# Reading an antibody interface on an ABM domain protein

An arginine in a loop of the target sits between an aromatic ring and a glutamate of the starting antibody. The target is an ABM domain-containing protein from Alphaproteobacteria, and the binder is an Fv, made of heavy and light variable domains. Every structure and binding effect described here is computed, not measured.

Target sequence: MAVVTTLDIAGLTAEDYSRILDRIGVEKRPAGGIYQHIAHATDDGYRIIEIWDDKAGLELFLQDTLFPAAQELQIQREMTIMTQTLHNIFVPRIGDLTALANDAPGGPVKRAKV

Starting design: VH: QVQLQESGPGLVKPSETLSLTCTVSGFSIKYAYWHWVRQAPGKGLEWLGVINGDGVTEYNTPFTSRLTISVDTSKNQFSLKLSSVTAADTAVYYCAREVELSLDHWGQGTLVTVSS VL: EIVLTQSPDFQSVTPKEKVTITCRASQSVRSILHWYQQKPDQSPKLLIKHASYLQSGIPSRFSGSGSGTDFTLTINSLEAEDAATYYCQQSHSFLLTFGQGTKLEIK

This is the structural model for those sequences.
């Protein structure tokens, strides 16, 4: 059953977010079972919103990829994870998402220029 | 522990298709990226291509017309087919798992000889 | 295509000496460069990932450094079991490439 997951990561900076993403390589090599990744800053860290095929794929990714990479980079932060069953998804401009991702200031295209 | 094992014929005639299978145990093939790498006798490592559990592939440029990599998640296997082989395709063929952009587990390799 | 050039191609070394192997990329690979060891008649084994991070189970005498285009693998006190061929490999590009290899032999 597909799930929507919200990860609240206290104290995470934009630089730390980028270092983790670059280290795990998920933008080049998406994790098995993920549909989308949305990230934005909060007052005290970052919020990540994802859609996964199921909770098991998310848990394996966290255990086998994300947490080990964060430990190796010495970026260990308190994370609150909320997971809910996907009720509906509606994406009128699905054909434009690649262009949007290329323009995102924290995305891989903009990060490669810094 | 994750283990990878290559299998297939060790001898292939010129112009025919080389066909190999990698069997993965201890890890679901759905959740990683799976590579084929080869090594001609006395030579270095040559990357052939990669596939994920959804069947998304990337092939090294010289092989785009001859190489097909496929995945069977129900058998926890992925496969290589290389068509129109010549003696230049004689090599040890390895399968490998990619996690965090590096190849952290390798099969033992299988020698494929292209000969009449 | 990103070409990785290793130096030297071959080196005969005395046990307990420090060994340095270099890898130069034709364009920046940032830190997405890995080192593998291949002993005779064996499959490659990951030693160093992401330029400088030692893979679990690898002896601490191995270390890596560098970023961008210039990378170094160092063995601080060579042991007889380190006789092998060493490869660098980049995953910055969708087209993965390996260096040509550096063969180490024991005198």
């Amino acid at each position: 059953m597909a799930v929507v997951t919200t990860l609240d990561i206290a104290g995470l900076t934009a630089e730390d977010y980028s270092r983790i993403l670059d280290r795990i390589g998920v933008e080049k090599r998406p994790a098995g079972g993920i549909y989308q990744h949305i990230a934005h800053a909060t007052d005290d860290g970052y919020r990540i919103i994802e859609i996964w095929d199921d909770k098991a794929g998310l848990e394996l990714f966290l255990q086998d990829t994300l947490f080990p990479a964060a430990q190796e980079l010495q970026i260990q932060r308190e994370m609150t994870i909320m997971t809910q069953t996907l009720h509906n998804i509606f994406v009128p401009r699905i054909g434009d998402l690649t262009a949007l991702a290329n323009d995102a200031p924290g995305g891989p295209v903009k990060r490669a220029k810094v | 522990q994750v283990q990878l094992q290559e299998s297939g014929p060790g001898l292939v005639k010129p112009s025919e298709t080389l066909s190999l299978t990698c069997t993965v145990s201890g890890f679901s093939i759905k959740y990683a990226y799976w590579h084929w790498v080869r090594q001609a006798p006395g030579k270095g490592l040559e990357w052939l291509g990669v596939i994920n559990g959804d069947g998304v592939t990337e092939y090294n440029t010289p092989f785009t017309s001859r190489l097909t990599i496929s995945v069977d998640t129900s058998k926890n296997q992925f496969s290589l087919k290389l068509s129109s082989v010549t003696a230049a395709d004689t090599a040890v063929y390895y399968c490998a798992r990619e996690v965090e952009l590096s190849l952290d587990h390798w099969g033992q390799g299988t020698l494929v000889t292209v000969s009449s | 295509e990103i070409v990785l050039t290793q130096s030297p191609d071959f080196q005969s070394v005395t046990p307990k000496e420090k060994v340095t192997i270099t890898c130069r990329a034709s364009q920046s690979v940032r830190s997405i460069l890995h080192w593998y060891q291949q002993k005779p008649d064996q499959s490659p084994k990951l030693l160093i990932k992401h330029a400088s991070y030692l893979q679990s189970g690898i002896p601490s005498r191995f270390s890596g450094s560098g970023s961008g285009t210039d990378f170094t693998l160092t063995i601080n006190s060579l042991e007889a079991e380190d006789a092998a061929t060493y490869y660098c490999q980049q995953s910055h590009s969708f087209l993965l490439t390996f260096g040509q290899g550096t063969k180490l032999e024991i005198k």

Numbering runs sequentially along each chain, not by an antibody scheme. Each variant is compared with the baseline, the best design up to that point.

## The target loop from Lys28 to Pro30

What is the predicted effect of light F94Q on binding?

Result: Neutral, so the baseline stays. In CDR-L3, light Phe94 rests against target Lys28, whereas glutamine hydrogen-bonds to the neighbouring Arg29. Trading packing for a polar contact appears to come out even.

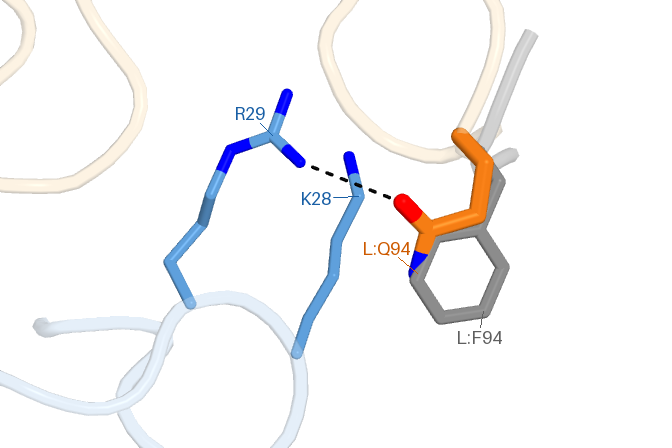
Light F94Q, with the old side chain in gray, the new one in orange, and target Lys28 and Arg29 in blue. Dashes in these pictures mark polar contacts in a single prediction; the text counts only contacts that most of the models share.

Does heavy Y33W strengthen, weaken or preserve binding?

Result: It strengthens predicted binding and joins the baseline. Both rings at this CDR-H1 position lie against target Arg29 and Pro30 and hydrogen-bond to the Pro30 backbone. The larger indole may cover that surface better, though its partners are the same. Elsewhere, the backbone of light His92 gains a hydrogen bond to target Lys28.

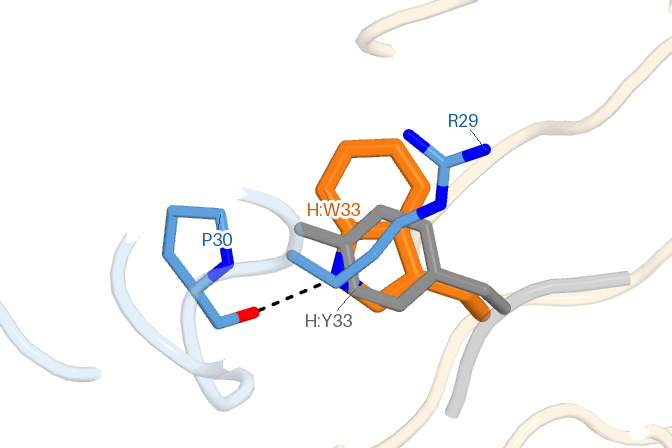
Heavy Y33W beside target Arg29 and Pro30.

## CDR-H3 and the surrounding loops

Does combining heavy W33Y and heavy E100R favour or disfavour binding?

Result: It strongly disfavours binding in the model, and neither swap is kept. Heavy Glu100 touches target Arg23 but sits near the like-charged Glu72. Arginine instead reaches target Ile24, Thr65 and Ala69 and hydrogen-bonds to the Asp64 backbone. Restoring tyrosine undoes the previous gain, and the light His92 bond goes. The size of the drop suggests that arginine also costs something, although its contacts do not show why.

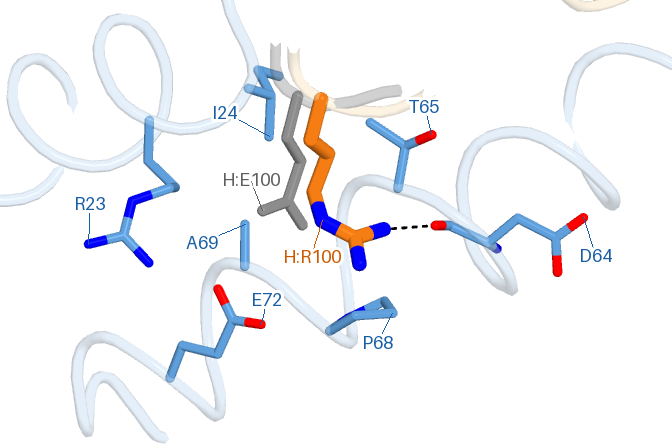
Heavy E100R among target Arg23, Ile24, Asp64, Thr65, Ala69 and Glu72.

Does the variant with heavy E98P and heavy L101Y bind more tightly than the baseline?

Result: No, it is predicted to bind far less tightly, and is set aside. In the baseline, heavy Glu98 forms a salt bridge with target Arg29, while heavy Leu101 lies against target Gly25 and Arg29. The variant cannot be placed reliably on the target, so its contacts are unknown. Proline removes a charge and restricts the backbone, and tyrosine adds bulk; either could be responsible.

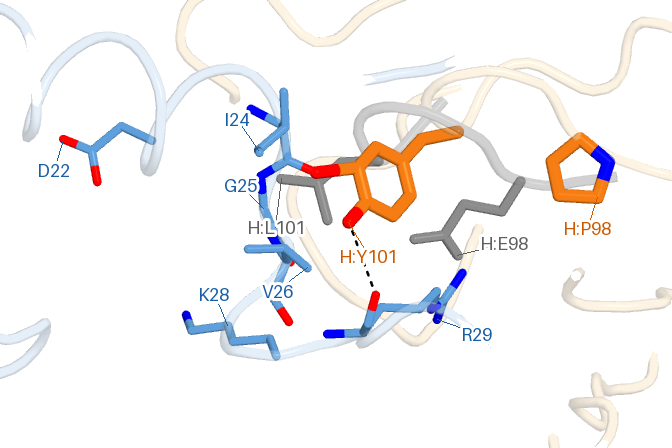
Heavy E98P and L101Y near target Gly25, Lys28 and Arg29.

Heavy W33Y with light R30H: good idea or bad idea for binding?

Result: Bad idea; predicted binding drops, and the baseline stands. Light Arg30 in CDR-L1 forms a salt bridge with target Asp22, while the shorter, mostly neutral histidine finds no lasting partner. Heavy Tyr33 keeps the contacts of tryptophan, but the light His92 bond disappears again. Losing tryptophan could explain the drop by itself, so the value of the salt bridge remains uncertain.

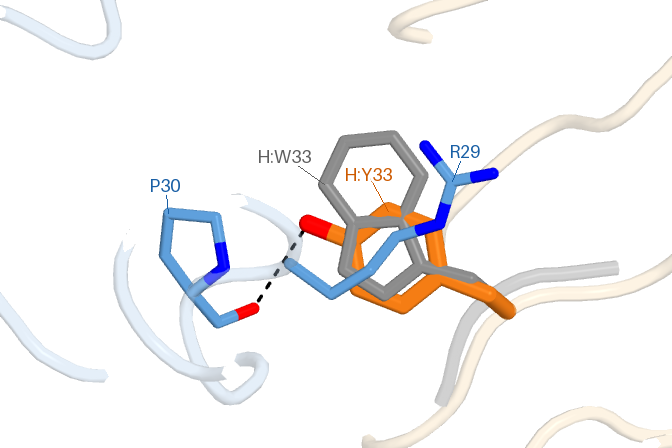
Heavy W33Y beside target Arg29 and Pro30.

What is the computed effect of heavy L101G, in brief?

Result: Strongly negative, so leucine stays. Glycine has no side chain to replace its packing against target Gly25 and Arg29, and heavy Glu98 also stops packing against that arginine. A new hydrogen bond from the light Phe94 backbone to target Arg29 does not compensate. Leucine probably both fills space and steadies CDR-H3.

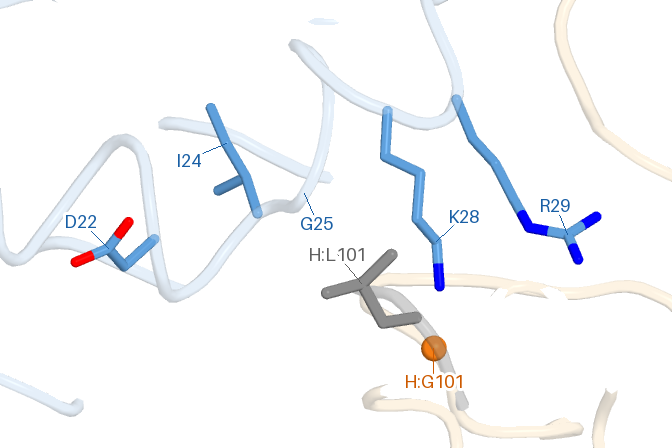
Heavy L101G near target Gly25, Lys28 and Arg29.

## The target helices at Arg23 and Asp64

What is your best estimate for light H50W: stronger, weaker or unchanged binding?

Result: Weaker, by this prediction, and histidine is retained. Light His50 in CDR-L2 touches target Arg23 and hydrogen-bonds to its backbone. Tryptophan spreads across target Asp22 and Arg23 but loses that bond. Meanwhile, heavy Arg97 gains a salt bridge with target Asp64, and heavy Val99 settles against target Thr65. The smaller ring and its hydrogen bond seem to be worth more than these additions.

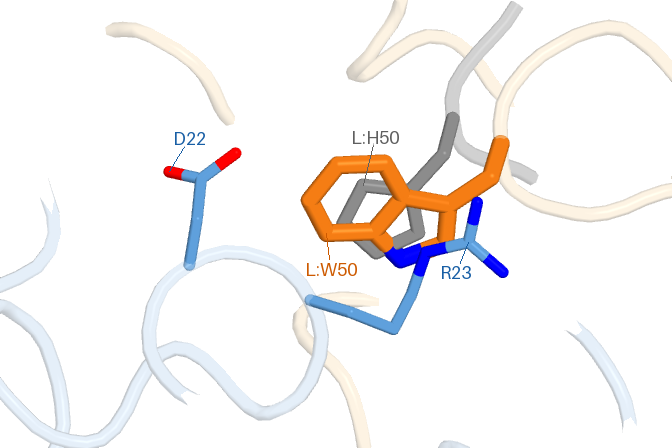
Light H50W against target Asp22 and Arg23.

Would you expect heavy V99N to favour or disfavour binding?

Result: It favours binding in the model and is carried forward. Valine in CDR-H3 only grazes target Asp64 and Thr65. Asparagine hydrogen-bonds to Thr65 and to the Asp64 backbone, and heavy Arg97 gains a salt bridge with target Asp64. An amide can both donate and accept hydrogen bonds, which probably suits this polar stretch of helix.

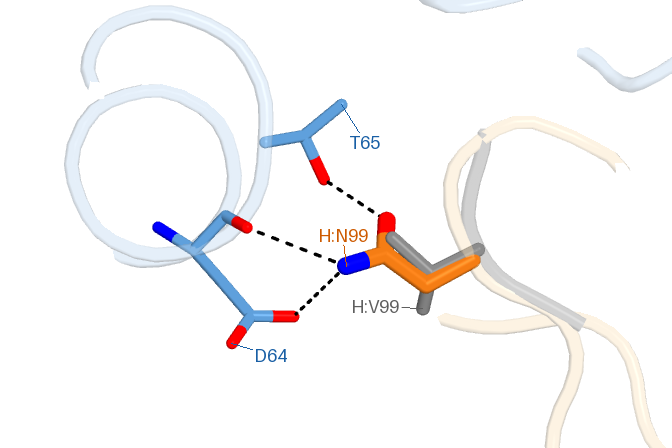
Heavy V99N beside target Asp64 and Thr65.

Does the light Y53F variant hold the target more tightly than the baseline does?

Result: No, about as tightly by prediction, so tyrosine stays. Phenylalanine in CDR-L2 gives up a hydrogen bond to target Arg23 but still rests against Arg23 and Glu72. The hydroxyl appears to add little to what the ring provides.

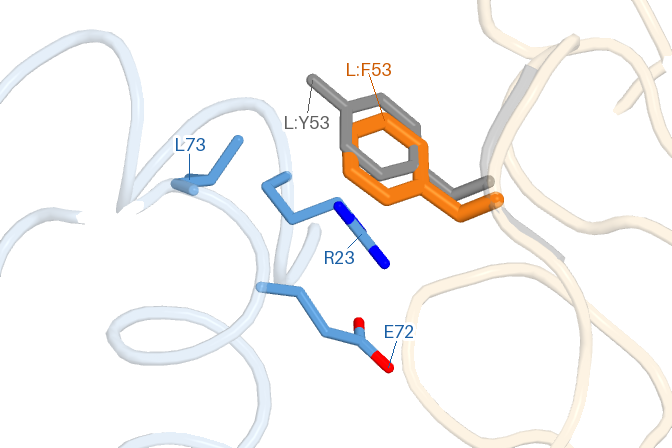
Light Y53F with target Arg23, Glu72 and Leu73.

## The light-chain loops and the CDR-H1 edge

Heavy S28P plus light L96E: good or bad for binding?

Result: Good; predicted affinity rises, and both swaps enter the baseline. Heavy Ser28 has no stable contact with the target, whereas proline meets target Leu60. In CDR-L3, light Leu96 scarcely reaches target Arg29, whereas glutamate forms salt bridges with Lys28 and Arg29. A nonpolar ring suits leucine and an acid suits the basic loop, but the swaps arrive together, so neither can claim the gain alone.

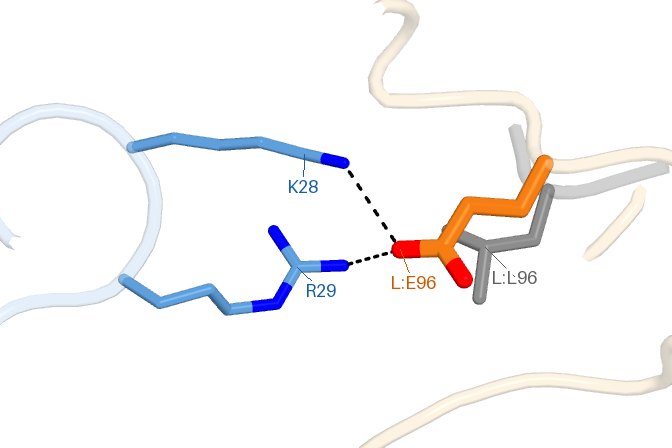
Light L96E beside target Lys28 and Arg29.

How does light L54I affect predicted binding?

Result: Neutral, and the baseline is unchanged. Light Leu54 in CDR-L2 just brushes target Glu72, and isoleucine makes no persistent contact. There seems to be little here to lose.

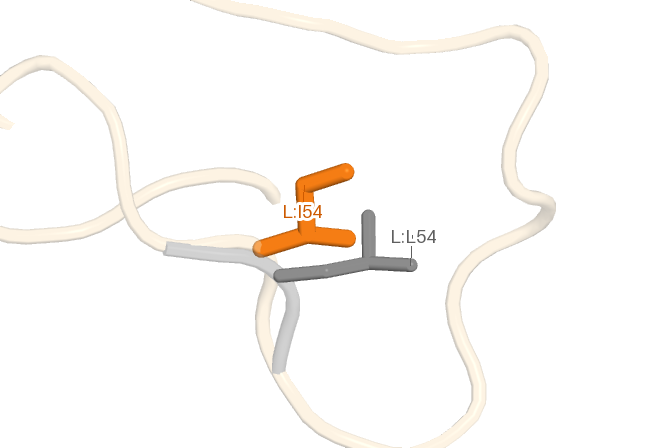
Light L54I, with no target residue close enough to be drawn.

Would you estimate that light S93T strengthens, weakens or preserves binding?

Result: It preserves it, by this computed estimate, and serine stays. Both residues hydrogen-bond to target Lys28 through their own backbone, which is probably why the extra methyl group makes little difference.

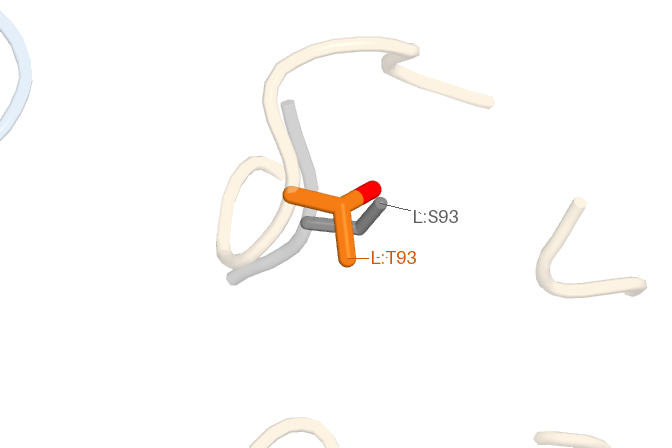
Light S93T, with no target residue near enough to appear.

Is binding favoured or disfavoured by light F94D?

Result: Neither, in the model, so phenylalanine remains. Its ring leans on target Lys28, while aspartate hardly reaches that residue. An acid near a basic loop looks attractive, but this one forms no salt bridge. As with glutamine, the ring appears replaceable.

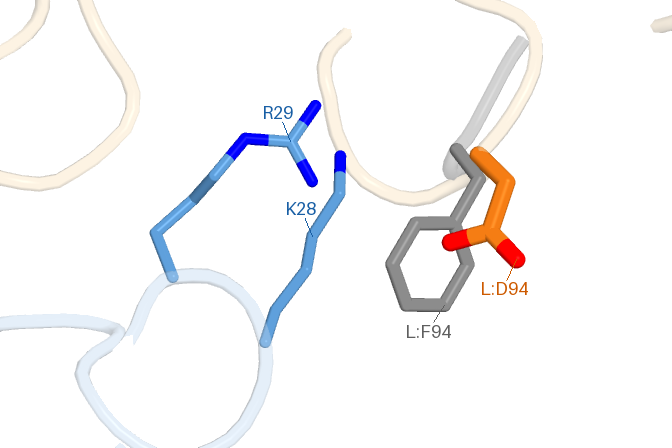
Light F94D near target Lys28 and Arg29.

Does light L54H give tighter binding than the baseline?

Result: No, predicted binding is about as tight, and the swap is not kept. Histidine, like leucine, only skims target Glu72. A polar ring apparently gains nothing from so marginal a contact.

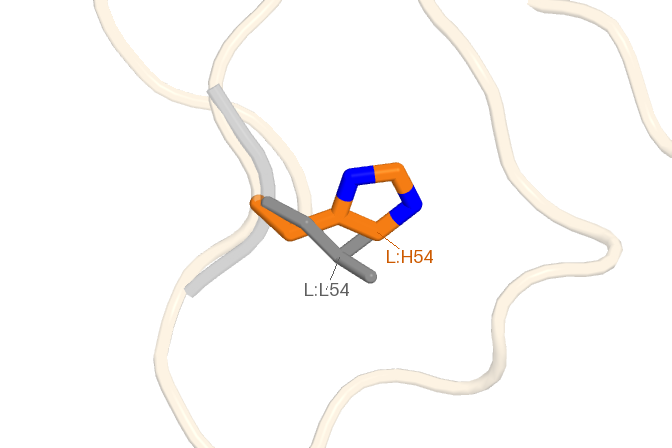
Light L54H, with no target residue within drawing range.

Light H92I: good idea or bad idea?

Result: Neither, really; computed binding holds steady, and histidine stays. Both residues make only glancing contact with target Lys28, suggesting that this CDR-L3 side chain contributes little.

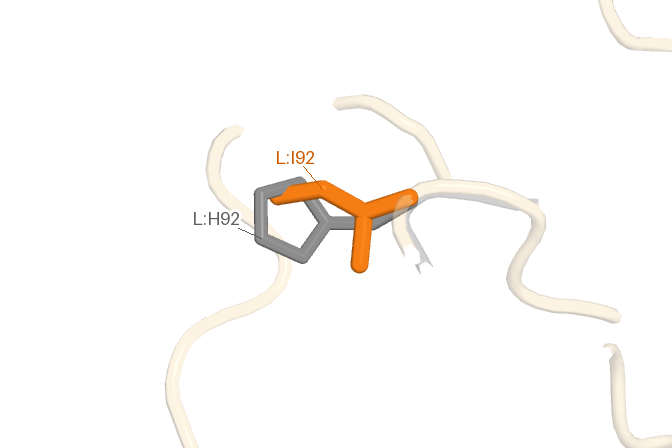
Light H92I, with no target residue close enough to show.

What is the predicted effect of light Y53R?

Result: Negative, so the baseline keeps tyrosine. Its ring lies against target Arg23, Glu72 and Leu73. Arginine retains only the contact with Arg23, bringing positive charges together. Since phenylalanine is tolerated, lost ring packing and repulsion are plausible causes.

Changes also reach the heavy chain. Heavy Lys30 loses its salt bridge with target Asp54 and settles against target Asp53, which the like-charged heavy Asp54 now approaches. Heavy Asn99 loses a hydrogen bond to target Asp64.

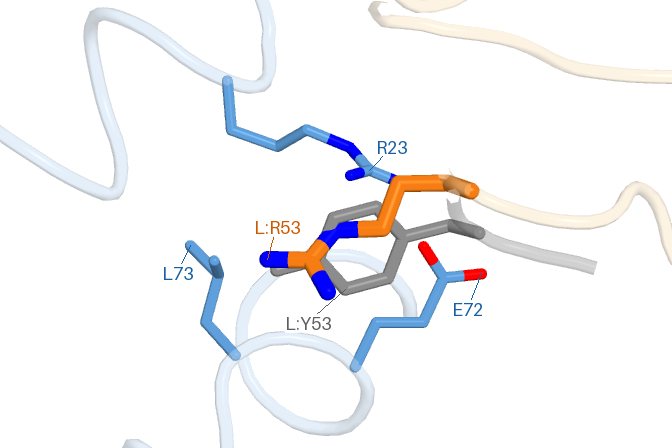
Light Y53R with target Arg23, Glu72 and Leu73.

Is light D or L the better partner at position 54: does light L54D strengthen, weaken or preserve binding?

Result: It preserves predicted binding, and leucine remains. Aspartate gives up the faint contact with target Glu72, and heavy Asn99 loses a hydrogen bond to target Asp64 at no evident cost. That same loss is therefore unlikely to explain the light Y53R result by itself.

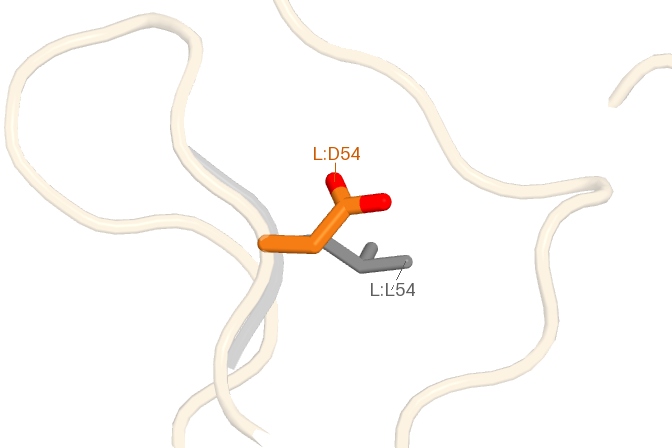
Light L54D, with no target residue near enough to be drawn.

## The heavy chain along target Leu60 to Thr65

Do heavy P28S and heavy N99V together favour or disfavour binding?

Result: They disfavour it in the model, and neither is adopted. Serine gives up the contact of proline with target Leu60. Valine cannot make the side-chain hydrogen bonds of asparagine to target Asp64 and Thr65, and merely grazes the latter. Also lost are the salt bridge from heavy Arg97 to target Asp64 and the hydrogen bond from heavy Tyr31 to target Asp54. The earlier heavy V99N variant supports a role for asparagine, while the share due to proline remains unresolved.

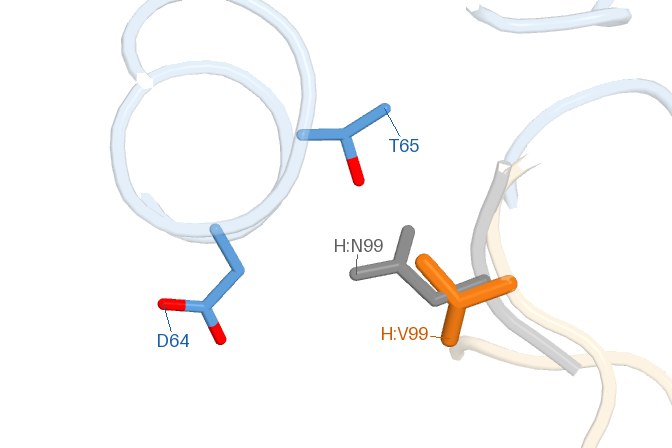
Heavy N99V beside target Asp64 and Thr65.

## The whole interface

The best design of the series carries heavy S28P, Y33W and V99N with light L96E. It is predicted to bind far better than the start, and its interface is modelled with confidence.

Final design: VH: QVQLQESGPGLVKPSETLSLTCTVSGFPIKYAWWHWVRQAPGKGLEWLGVINGDGVTEYNTPFTSRLTISVDTSKNQFSLKLSSVTAADTAVYYCARENELSLDHWGQGTLVTVSS VL: EIVLTQSPDFQSVTPKEKVTITCRASQSVRSILHWYQQKPDQSPKLLIKHASYLQSGIPSRFSGSGSGTDFTLTINSLEAEDAATYYCQQSHSFLETFGQGTKLEIK

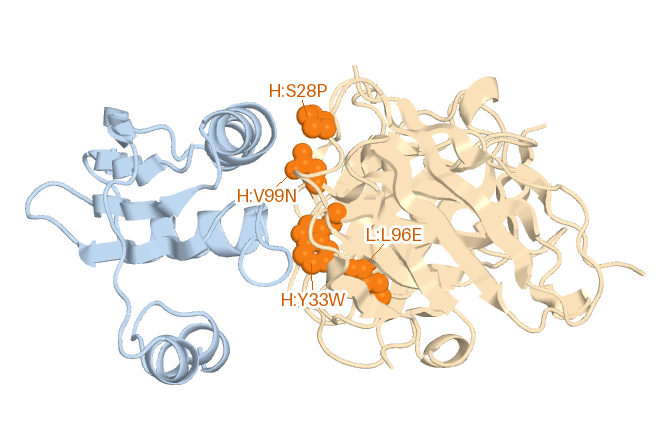
The final complex, with the target in pale blue, the binder in pale orange, and side chains that differ from the start as orange spheres.

## What this target wants from a binder

At the target loop from Gly25 to Pro30, the predictions favour close packing together with acidic partners. Heavy position 33 does better with tryptophan than tyrosine, and heavy 101 far better with leucine than glycine. Heavy Glu98 pairs with target Arg29, and light Glu96 with target Lys28 and Arg29, although neither acid is tested alone.

At target Asp64 and Thr65, they favour a hydrogen-bonding amide at heavy 99, accompanied by the salt bridge from heavy Arg97. Nearby, the rings of heavy Phe27, Pro28 and Tyr31 cover target Leu60.

Around target Arg23, they favour histidine at light 50 and an uncharged aromatic ring at light 53. Salt bridges flank this patch, from light Arg30 to target Asp22 and from light Lys49 to target Glu72. Light positions 54, 92, 93 and 94 tolerate every swap tried, without predicted gain.

The predictions argue against removing the side chain at heavy 101, placing tryptophan at light 50 or putting arginine at light 53. Heavy E100R and the pairing of heavy E98P with L101Y also call for caution, though that evidence comes from combined swaps.